Q: The target is a SET domain-containing protein: MDLHPPKKIKICEIKDKGRGVISTENIAQGEIIETCPLIILGEQDSQFIGEKSDTLRHYHLYQQKFNRNCIMLGYASLYNHSFEPNSDIEYENDPKAKILIFRAIKDIGVGEEITWDYNFDNNIVEFMPANQNE

The starting antibody Fv, numbered sequentially along each chain, is: VH: DVKLVESGGGLVKPGGSLKLSCAASGFKVKHFQMSWVRQTPEKRLEWVAIINSRGNEKYYSDSVKGRFTISRDNAKNTLYLQMSSLKSEDTAMYYCTRGGISNMREPARSYWGQGTSVTVSS VL: DIQMTQSPASLSASVGETVTITCRASGNIGFQLAWYQQKQGKSPQLLVYNVFFRADGVPSRFSGSGSGTQYSLKINSLQPEDFGSYYCQHTGINSWTFGGGTKLEIK

A model of the two together, with the target as the first chain:
């Protein structure tokens, strides 16, 4: 599968949140914002992150599709959380595909921050100041 | 500070009804998965009911399905458990819990209230 | 439905010892497992989630391990404040099942 970099977003400083991602063009509801490759973590890597890492523990998520912790590549690792998000994740139908898709769930205007709800699967997701202080 | 305060417990006869409340502060209940968990006199923990953050999906353990209803009132920031057709095995300490982490400044933990006691006996 | 079998039911140990509590799931639960501590007269508090990840404020002497159906909580260099009860939990999407608990008593 050929993956293409996102063309309508950029990283920038978000007041009181550290880095975030904003749109550089209008993004229509239903449009794919980004397709993100995943690094699937093994048991030993997950144990090391859980026991010893101060930084990586804030940049991983559990994926029920793989029953594993994962690191999400691309800009989406820097999308900030919102309870009123403008994007959402979806899984590729191929059960072996190691990607996540971020899709706009409403129109996103130029300069608007890209956000999603980190509680998307009712998983416990660790939020620590490091996500904001990167 | 996140706080959960349960109330509405008490002594009730078998077949009776009771409504538990959980007043939340420091966060909005509409943004989080909320649940009720009970602890029996034998100290076993049993989940009771879960309501998702959207409020449109509710799950119940088999032991209470059809008799208990979880709900919330976003304006009052309060979670409820309506209990009906109570049985002696429903005797327990009932805890309100907040599941999930969805706030960039919140630590990774669950929040539990102090519990409210329910006793079902003749 | 997943059943969680926790052992031992009770455990006595001295300060400074290392103890291990185990949980067995009736089926593969992957990393959907948490550990809770409950001190006398208090509500349970999360210690470890997703098998390996310590909750905020939990000392590094607590560590979780396991996969598939076998899971452990290890407490290194036991301290007096570690006295209490411990529970494992399968953290399924639409149901939660707890182990029977382990009462840890300090000699």
């Amino acid at each position: 599968m050929d993956l293409h970099p996102p063309k309508k977003i950029k990283i920038c400083e978000i007041k009181d949140k550290g880095r975030g991602v904003i749109s550089t063009e209008n993004i229509a509801q239903g449009e794919i914002i980004e397709t993100c490759p995943l690094i699937i973590l093994g048991e030993q890597d997950s144990q090391f992150i859980g026991e010893k890492s101060d930084t990586l523990r804030h940049y991983h998520l559990y994926q029920q599709k793989f029953n594993r912790n994962c690191i999400m590549l691309g800009y989406a690792s820097l999308y900030n959380h919102s309870f009123e998000p403008n994007s959402d994740i979806e899984y590729e139908n191929d059960p072996k595909a190691k990607i996540l898709i971020f899709r706009a769930i409403k129109d996103i205007g130029v300069g608007e921050e890209i956000t999603w709800d980190y509680n998307f699967d009712n998983n416990i997701v660790e939020f620590m100041p490091a996500n904001q202080n990167e | 500070d996140v706080k959960l305060v349960e109330s509405g417990g008490g002594l009730v006869k078998p077949g009776g009804s009771l409504k538990l409340s959980c007043a939340a502060s420091g966060f909005k209940v509409k943004h989080f998965q909320m649940s009720w968990v009970r602890q029996t006199p034998e100290k076993r923990l049993e989940w009771v009911a879960i309501i998702n953050s959207r409020g449109n999906e509710k799950y119940y353990s088999d032991s209470v399905k059809g008799r208990f209803t979880i709900s919330r009132d976003n304006a009052k920031n309060t979670l409820y458990l309506q209990m009906s057709s109570l049985k002696s095995e429903d005797t327990a300490m009932y805890y309100c819990t907040r599941g999930g982490i969805s706030n960039m400044r919140e630590p990774a933990r669950s929040y539990w209230g102090q519990g409210t006691s329910v006793t079902v006996s003749s | 439905d997943i059943q969680m079998t926790q052992s031992p039911a009770s455990l006595s140990a001295s300060v400074g010892e290392t103890v291990t509590i185990t949980c067995r799931a009736s089926g593969n639960i992957g990393f959907q497992l948490a550990w809770y501590q409950q001190k006398q007269g208090k509500s349970p508090q999360l210690l470890v989630y997703n098998v390996f990840f310590r909750a905020d404020g939990v000392p590094s002497r607590f560590s979780g391990s396991g996969s598939g159906t076998q899971y452990s909580l290890k407490i290194n260099s036991l301290q007096p404040e570690d006295f209490g009860s411990y529970y494992c939990q399968h953290t399924g999407i639409n149901s939660w099942t707890f182990g029977g608990g382990t009462k840890l008593e300090i000699k």

A: All structures and outcomes here are computed rather than measured, and real binding may differ.

Q: What does light-chain p.Gln32Val/p.Asn50Asp/p.Arg54Lys do?

A: It is predicted to weaken binding. In the parent, Gln32 rests against target Tyr62, Asn50 only grazes the target, and Arg54 hydrogen-bonds with target Arg57 and the backbone of Glu51. The new design has no reliable pose, so the cause is unclear.

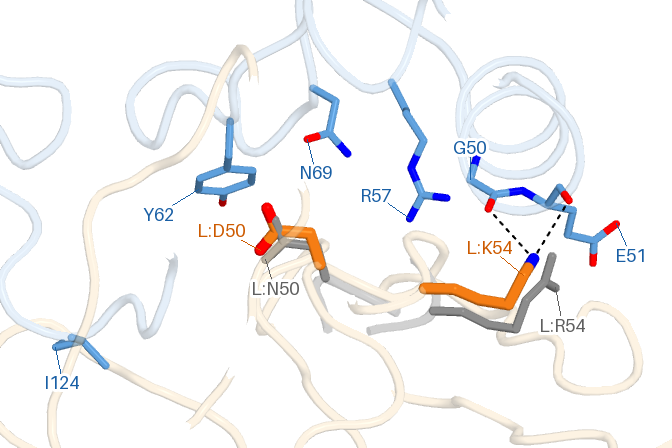
Light-chain p.Asn50Asp/p.Arg54Lys near target Glu51, Arg57 and Tyr62, with old side chains gray, new ones orange and target residues blue. The close-ups each come from a single predicted structure, whose polar contacts are dashed; some don't hold up in repeat predictions, and the text doesn't count them.

Q: And light-chain p.Phe53Gly/p.Ile93Met?

A: This is computed to be unfavorable, and its pose is uncertain. Phe53 in CDR-L2 covers target Ile49, Gly50, His60 and Asn69, while Ile93 in CDR-L3 meets target Gln64. Glycine plausibly leaves that patch bare, though methionine may contribute to the loss.

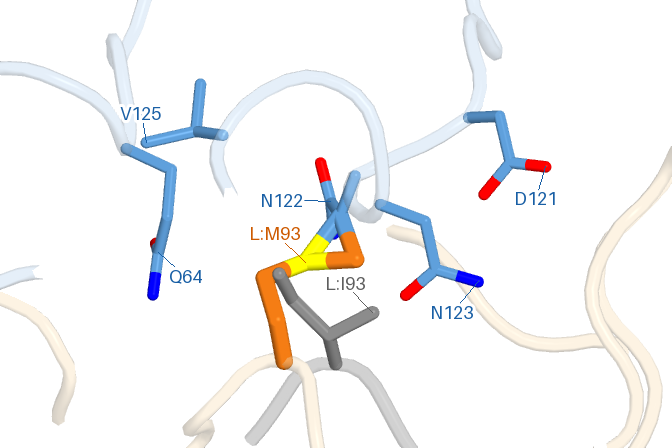
Light-chain p.Ile93Met near target Gln64 and Asn123.

Q: How does heavy-chain p.Asn103Gln/p.Met104Phe, in CDR-H3, fare?

A: It is predicted to stabilize the complex and becomes the parent. Met104 has no lasting contact, whereas Phe104 nestles among target Tyr59, Leu61, Met72, Ser77, Trp116 and Tyr118, a largely hydrophobic pocket suited to a ring. Position 103 moves from brushing target His81 and Phe127 to brushing Arg57, His58 and His60. Neither edit is tested alone.

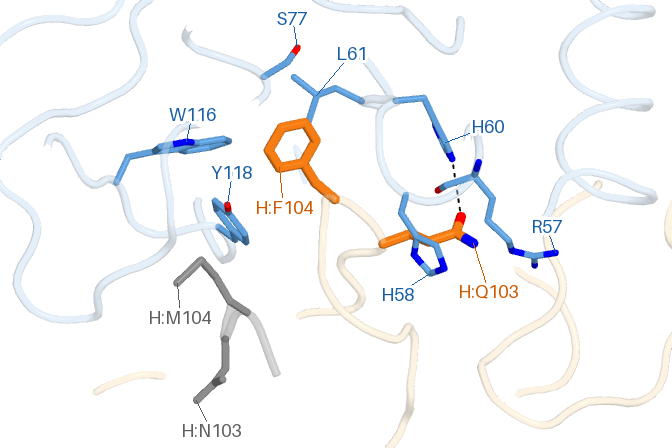
Heavy-chain p.Asn103Gln/p.Met104Phe near target His60, Leu61, Trp116 and Tyr118, with the old binder overlaid on the new pose.

Q: What about heavy-chain p.Gly100Arg?

A: It is computed to be neutral, so the parent stays. Gly100 skims target Asn119 and Ile124, and arginine only skims Asn119, finding no partner for its charge. Some contacts elsewhere lapse without evident cost.

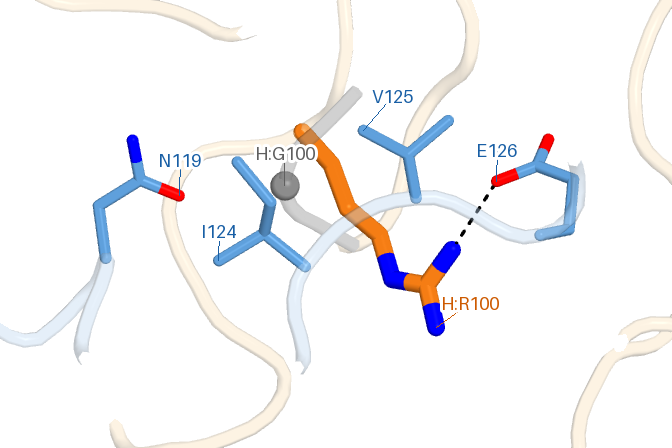
Heavy-chain p.Gly100Arg near target Asn119 and Ile124.

Q: What comes of heavy-chain p.Asn52Arg/p.Phe104Val?

A: Predicted binding is about the same, and the parent is retained. Position 52 in CDR-H2 stays marginal, near target Asp121 and now Asn122. Val104 leaves the pocket and only grazes residues such as target His81 and Tyr118. The contacts don't explain why this costs so little, which cautions against crediting Phe104 alone for the earlier gain.

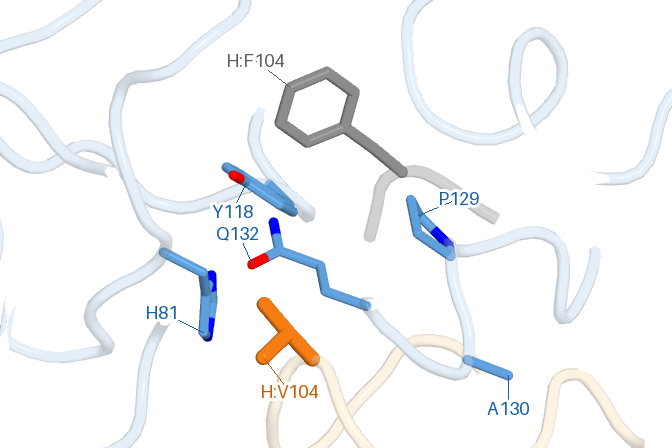
Heavy-chain p.Phe104Val near target His81, Tyr118 and Pro129, with the old binder overlaid on the new pose.

Q: And heavy-chain p.Phe32Ala/p.Arg105Asn with light-chain p.Gly30Ser?

A: These are predicted to destabilize the complex greatly, leaving no dependable pose. In the parent, Phe32 lies against target Phe83. Arg105 lies along target Tyr59, Leu78 and Tyr118 and hydrogen-bonds to the backbone of His58, Leu78 and Tyr79. Gly30 hardly reaches target Asn67. Shortening the two large side chains probably removes useful anchors.

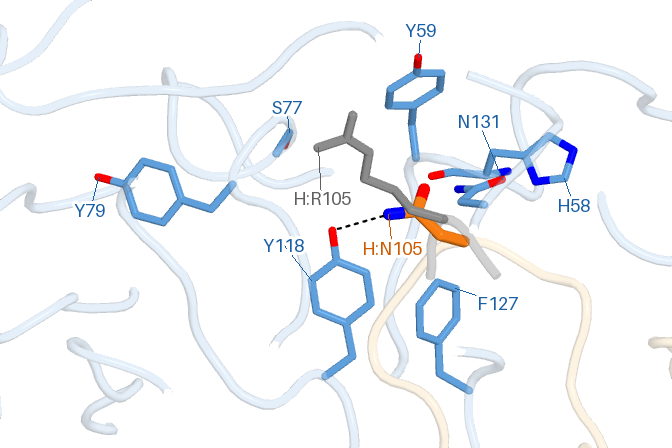
Heavy-chain p.Arg105Asn near target His58, Tyr59, Tyr79 and Tyr118.

Q: What happens with heavy-chain p.Asn52Lys and light-chain p.Phe31Tyr/p.Gln32Asp?

A: They are predicted to strengthen binding greatly, and all carry forward. In CDR-L1, Gln32 merely leans on target Tyr62, but Asp32 hydrogen-bonds to target Tyr62, Gln64 and Asn67, whose donor groups suit a carboxylate. Tyr31 sits against target Tyr62 and Asn67, giving up phenylalanine's contacts with Glu43 and Arg68 and its backbone hydrogen bond. Lys52 remains peripheral. The pose shifts, and the light-chain Thr91 backbone bonds to target Gln64. The polar network is a likely contributor, though no edit is isolated.

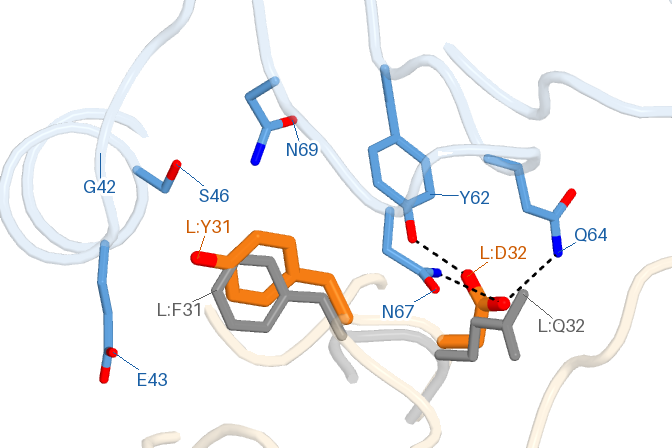
Light-chain p.Phe31Tyr/p.Gln32Asp near target Tyr62, Gln64 and Asn67.

Q: How about light-chain p.Tyr31Arg/p.Ile93Arg?

A: The pair is computed to be strongly unfavorable. Arg31 gains a salt bridge with target Glu43 and a hydrogen bond to Asn69, but approaches the positive Arg68. Arg93 hydrogen-bonds to target Gln64, where isoleucine packs in the parent. The pose moves, and light-chain Asp32 loses its bond to target Asn67. Repulsion and the disturbed network may outweigh the new bonds.

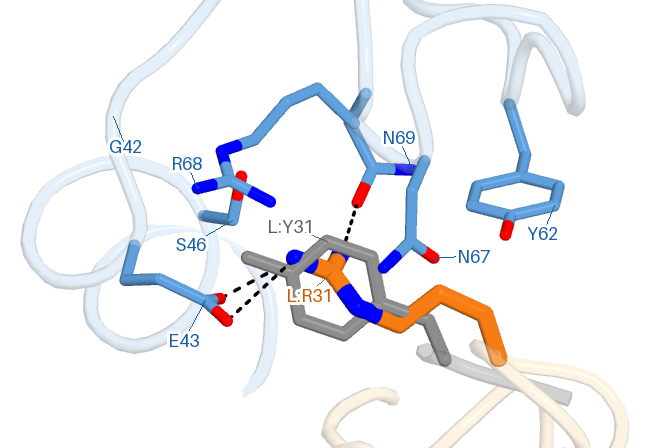
Light-chain p.Tyr31Arg near target Glu43, Tyr62, Arg68 and Asn69.

Q: And light-chain p.Tyr31Gly by itself?

A: Binding is predicted to weaken. Glycine scarcely reaches target Tyr62 and Asn67, which the ring covers, and light-chain Asp32 again loses its bond to Asn67. The ring seems both to supply packing and to support its neighbor.

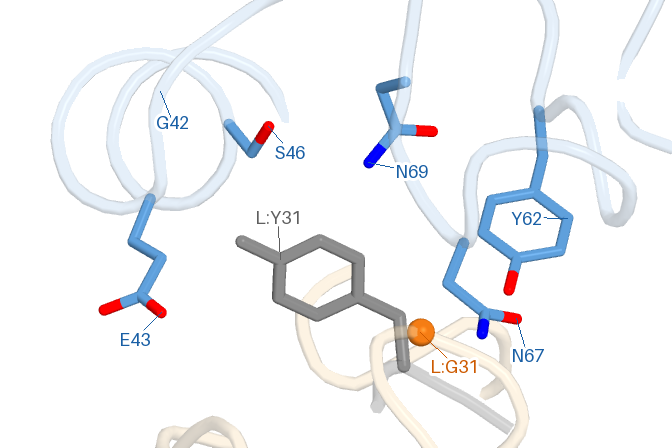
Light-chain p.Tyr31Gly near target Tyr62 and Asn67.

Q: What does heavy-chain p.Ser102Pro do?

A: It is predicted to stabilize the complex, giving a new parent. Serine only brushes target Glu126, and proline makes no lasting contact. However, the pose shifts: heavy-chain Gln103 pairs backbone to backbone with target Tyr62, and heavy-chain Phe104 gains packing against target Tyr59 and His60. Proline restricts the backbone, so it may hold CDR-H3 in a shape that fits.

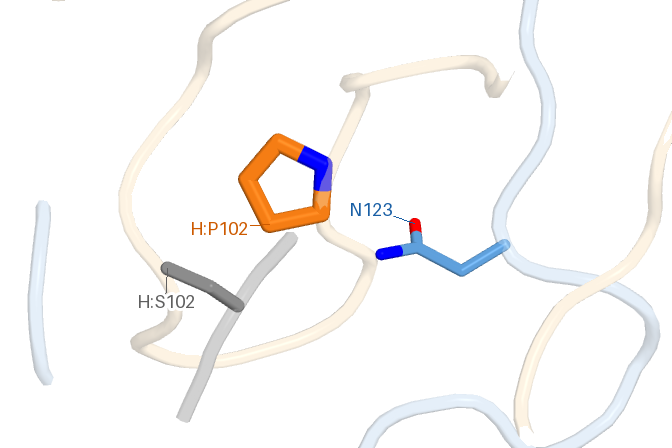
Heavy-chain p.Ser102Pro near target Asn123, with the old binder overlaid on the new pose.

Q: What about heavy-chain p.Tyr59Ile with light-chain p.Tyr49Arg/p.Gln89Val?

A: The combination is computed to be unfavorable. Heavy-chain Ile59 loses tyrosine's packing against target Pro129 and Asn131. At framework position 49, tyrosine's hydrogen bond to target Arg57 gives way to two positive charges close together, a plausible penalty. Position 89 has no stable contact either way.

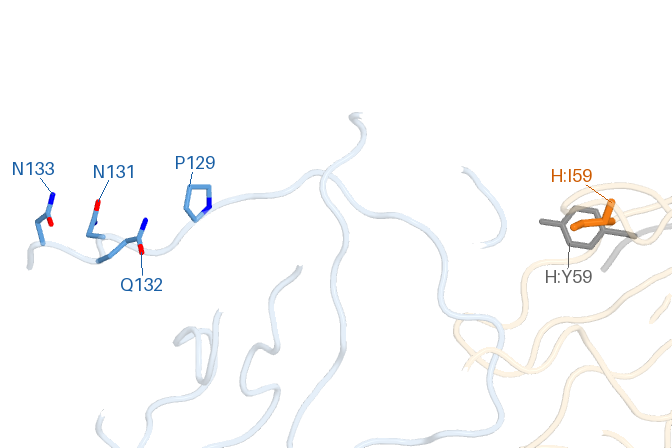
Heavy-chain p.Tyr59Ile near target Pro129 and Asn131.

Q: And light-chain p.Tyr31Trp/p.Tyr49Arg?

A: This is predicted to destabilize the complex. Arg49 again trades a hydrogen bond for likely repulsion from target Arg57, and the light-chain Arg54 backbone loses its bond to that residue. Trp31 keeps the packing that Tyr31 now has on target Ser46 and Tyr62, swaps Arg68 for Glu43, and bonds to the Asn67 backbone. Arg49 is the shared suspect, though never tested alone.

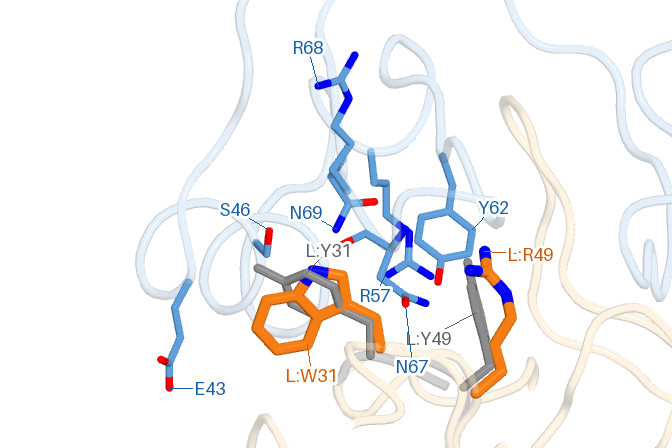
Light-chain p.Tyr31Trp/p.Tyr49Arg near target Glu43, Arg57, Tyr62 and Asn67.

Q: How does heavy-chain p.Gln103Tyr/p.Arg105Met fare?

A: It is predicted to weaken binding. Gln103 hydrogen-bonds to the backbone of target Tyr62 and Phe120, and Arg105 to target Tyr118 and the Ser77 backbone. Tyr103 merely rests on target Asn119, and Met105 on Pro129. Heavy-chain Phe104 also loses part of its pocket, suggesting that its polar neighbors help seat the loop.

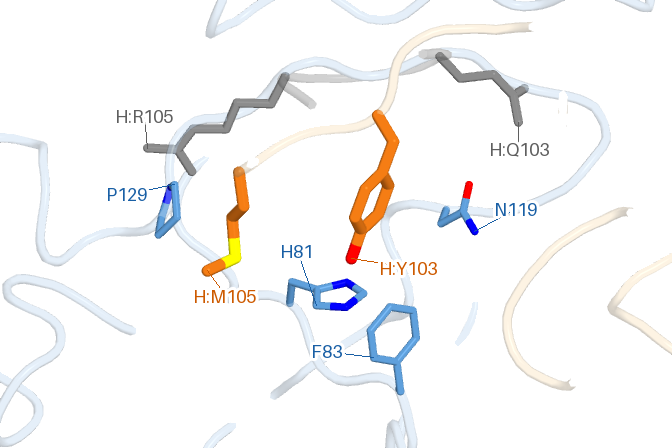
Heavy-chain p.Gln103Tyr/p.Arg105Met near target Asn119 and Pro129, with the old binder overlaid on the new pose.

Q: What of heavy-chain p.Tyr59Lys/p.Glu106Asn with light-chain p.Trp96His?

A: The computed effect is neutral, and the parent stands. Lys59 gives up the packing on target Pro129 and Asn131, while Asn106 keeps glutamate's contact with target Tyr118 and adds a hydrogen bond to Asn119. Position 96 stays out of steady contact. Gains and losses may cancel, or heavy-chain Tyr59 may matter little.

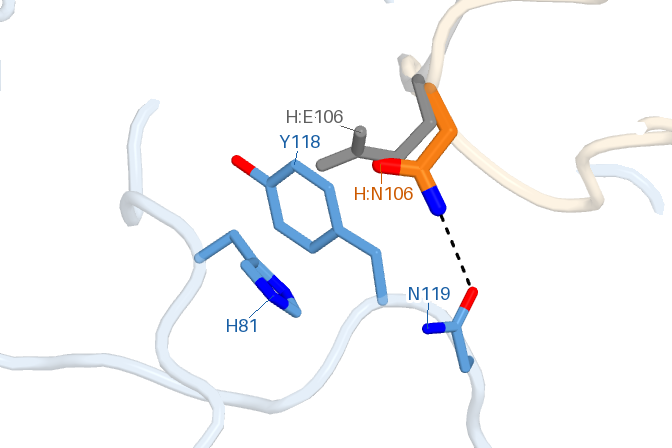
Heavy-chain p.Glu106Asn near target Tyr118 and Asn119.

Q: And light-chain p.Phe52Leu?

A: It is computed to be unfavorable. Phenylalanine spans target Glu43, Ser46 and Gln47, while leucine misses Glu43, and the light-chain Tyr31 backbone loses its bond to target Asn67. A broad ring appears to cover this helical surface better.

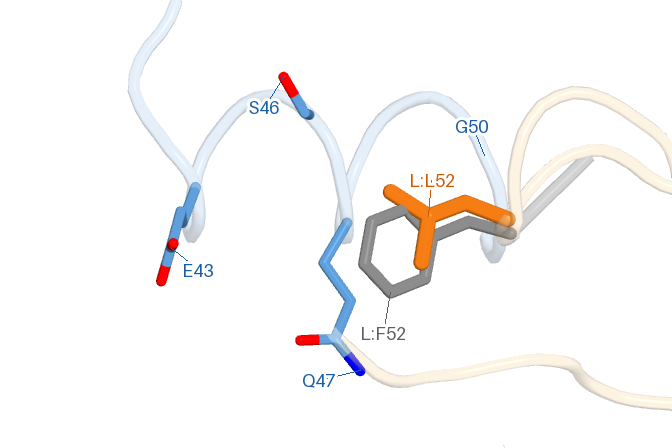
Light-chain p.Phe52Leu near target Glu43, Ser46 and Gln47.

Q: What does light-chain p.Trp96Asn do?

A: Predicted stability is essentially unchanged, so it is not carried forward. The pose shifts, but neither side chain holds the target from this CDR-L3 position, which probably explains the tolerance.

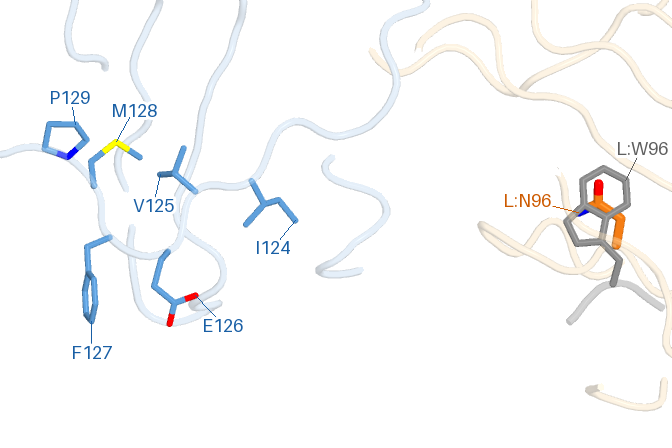
Light-chain p.Trp96Asn near target Phe127 and Met128.

Q: And light-chain p.Gln89Ala?

A: This too is computed to be neutral, leaving the parent in place. Neither residue engages the target steadily. The pose adjusts and the light-chain Ile29 backbone bonds to target Asn67, without evident benefit.

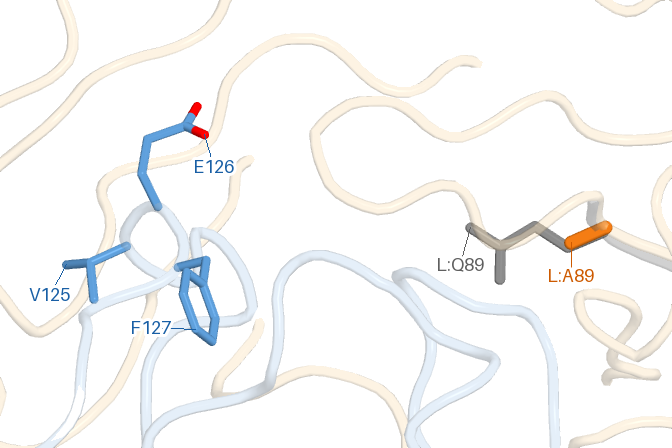
Light-chain p.Gln89Ala near target Val125, Glu126 and Phe127.

Q: Which design is best overall?

A: The one carrying heavy-chain p.Asn52Lys/p.Ser102Pro/p.Asn103Gln/p.Met104Phe and light-chain p.Phe31Tyr/p.Gln32Asp. It has a confidently modelled interface and is predicted to bind far more strongly than the start. Its sequence is: VH: DVKLVESGGGLVKPGGSLKLSCAASGFKVKHFQMSWVRQTPEKRLEWVAIIKSRGNEKYYSDSVKGRFTISRDNAKNTLYLQMSSLKSEDTAMYYCTRGGIPQFREPARSYWGQGTSVTVSS VL: DIQMTQSPASLSASVGETVTITCRASGNIGYDLAWYQQKQGKSPQLLVYNVFFRADGVPSRFSGSGSGTQYSLKINSLQPEDFGSYYCQHTGINSWTFGGGTKLEIK

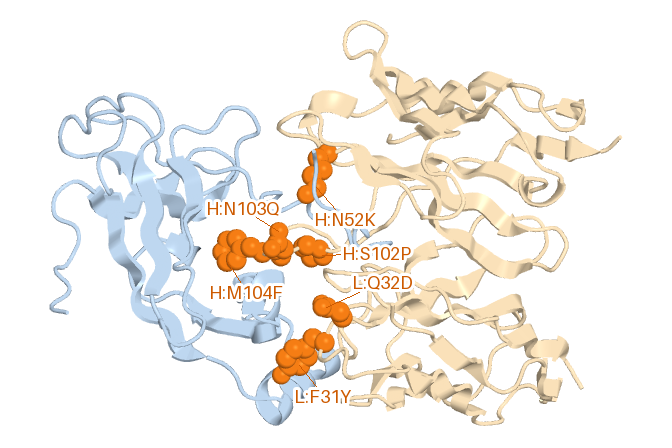
The final complex, with the target pale blue, the binder pale orange and side chains that differ from the start as orange spheres.

Q: What does this target want from a binder?

A: In the heavy chain, the predictions favor proline at 102, apparently to shape CDR-H3, and hydrogen-bonding Gln103 and Arg105 around Phe104. That ring fills the pocket at target Leu61, Trp116 and Tyr118, although valine is tolerated in an earlier design alongside another edit. Heavy-chain Phe32 packs against target Phe83, and heavy-chain Arg54 forms a salt bridge with target Asp88.

In the light chain, they favor a ring at 31 and Asp32 facing target Tyr62 and Gln64, aromatic side chains at 52 and 53 over the neighboring helical surface, and Tyr49 and Arg54 hydrogen-bonding around target Arg57. Light-chain positions 89 and 96 appear flexible in what they accept.

The predictions disfavor shrinking light-chain rings 31, 52 and 53. Judging from combined edits, they also disfavor stripping the hydrogen bonds from heavy-chain 103 and 105, or placing arginine at light-chain 31 or 49, beside target Arg68 or Arg57.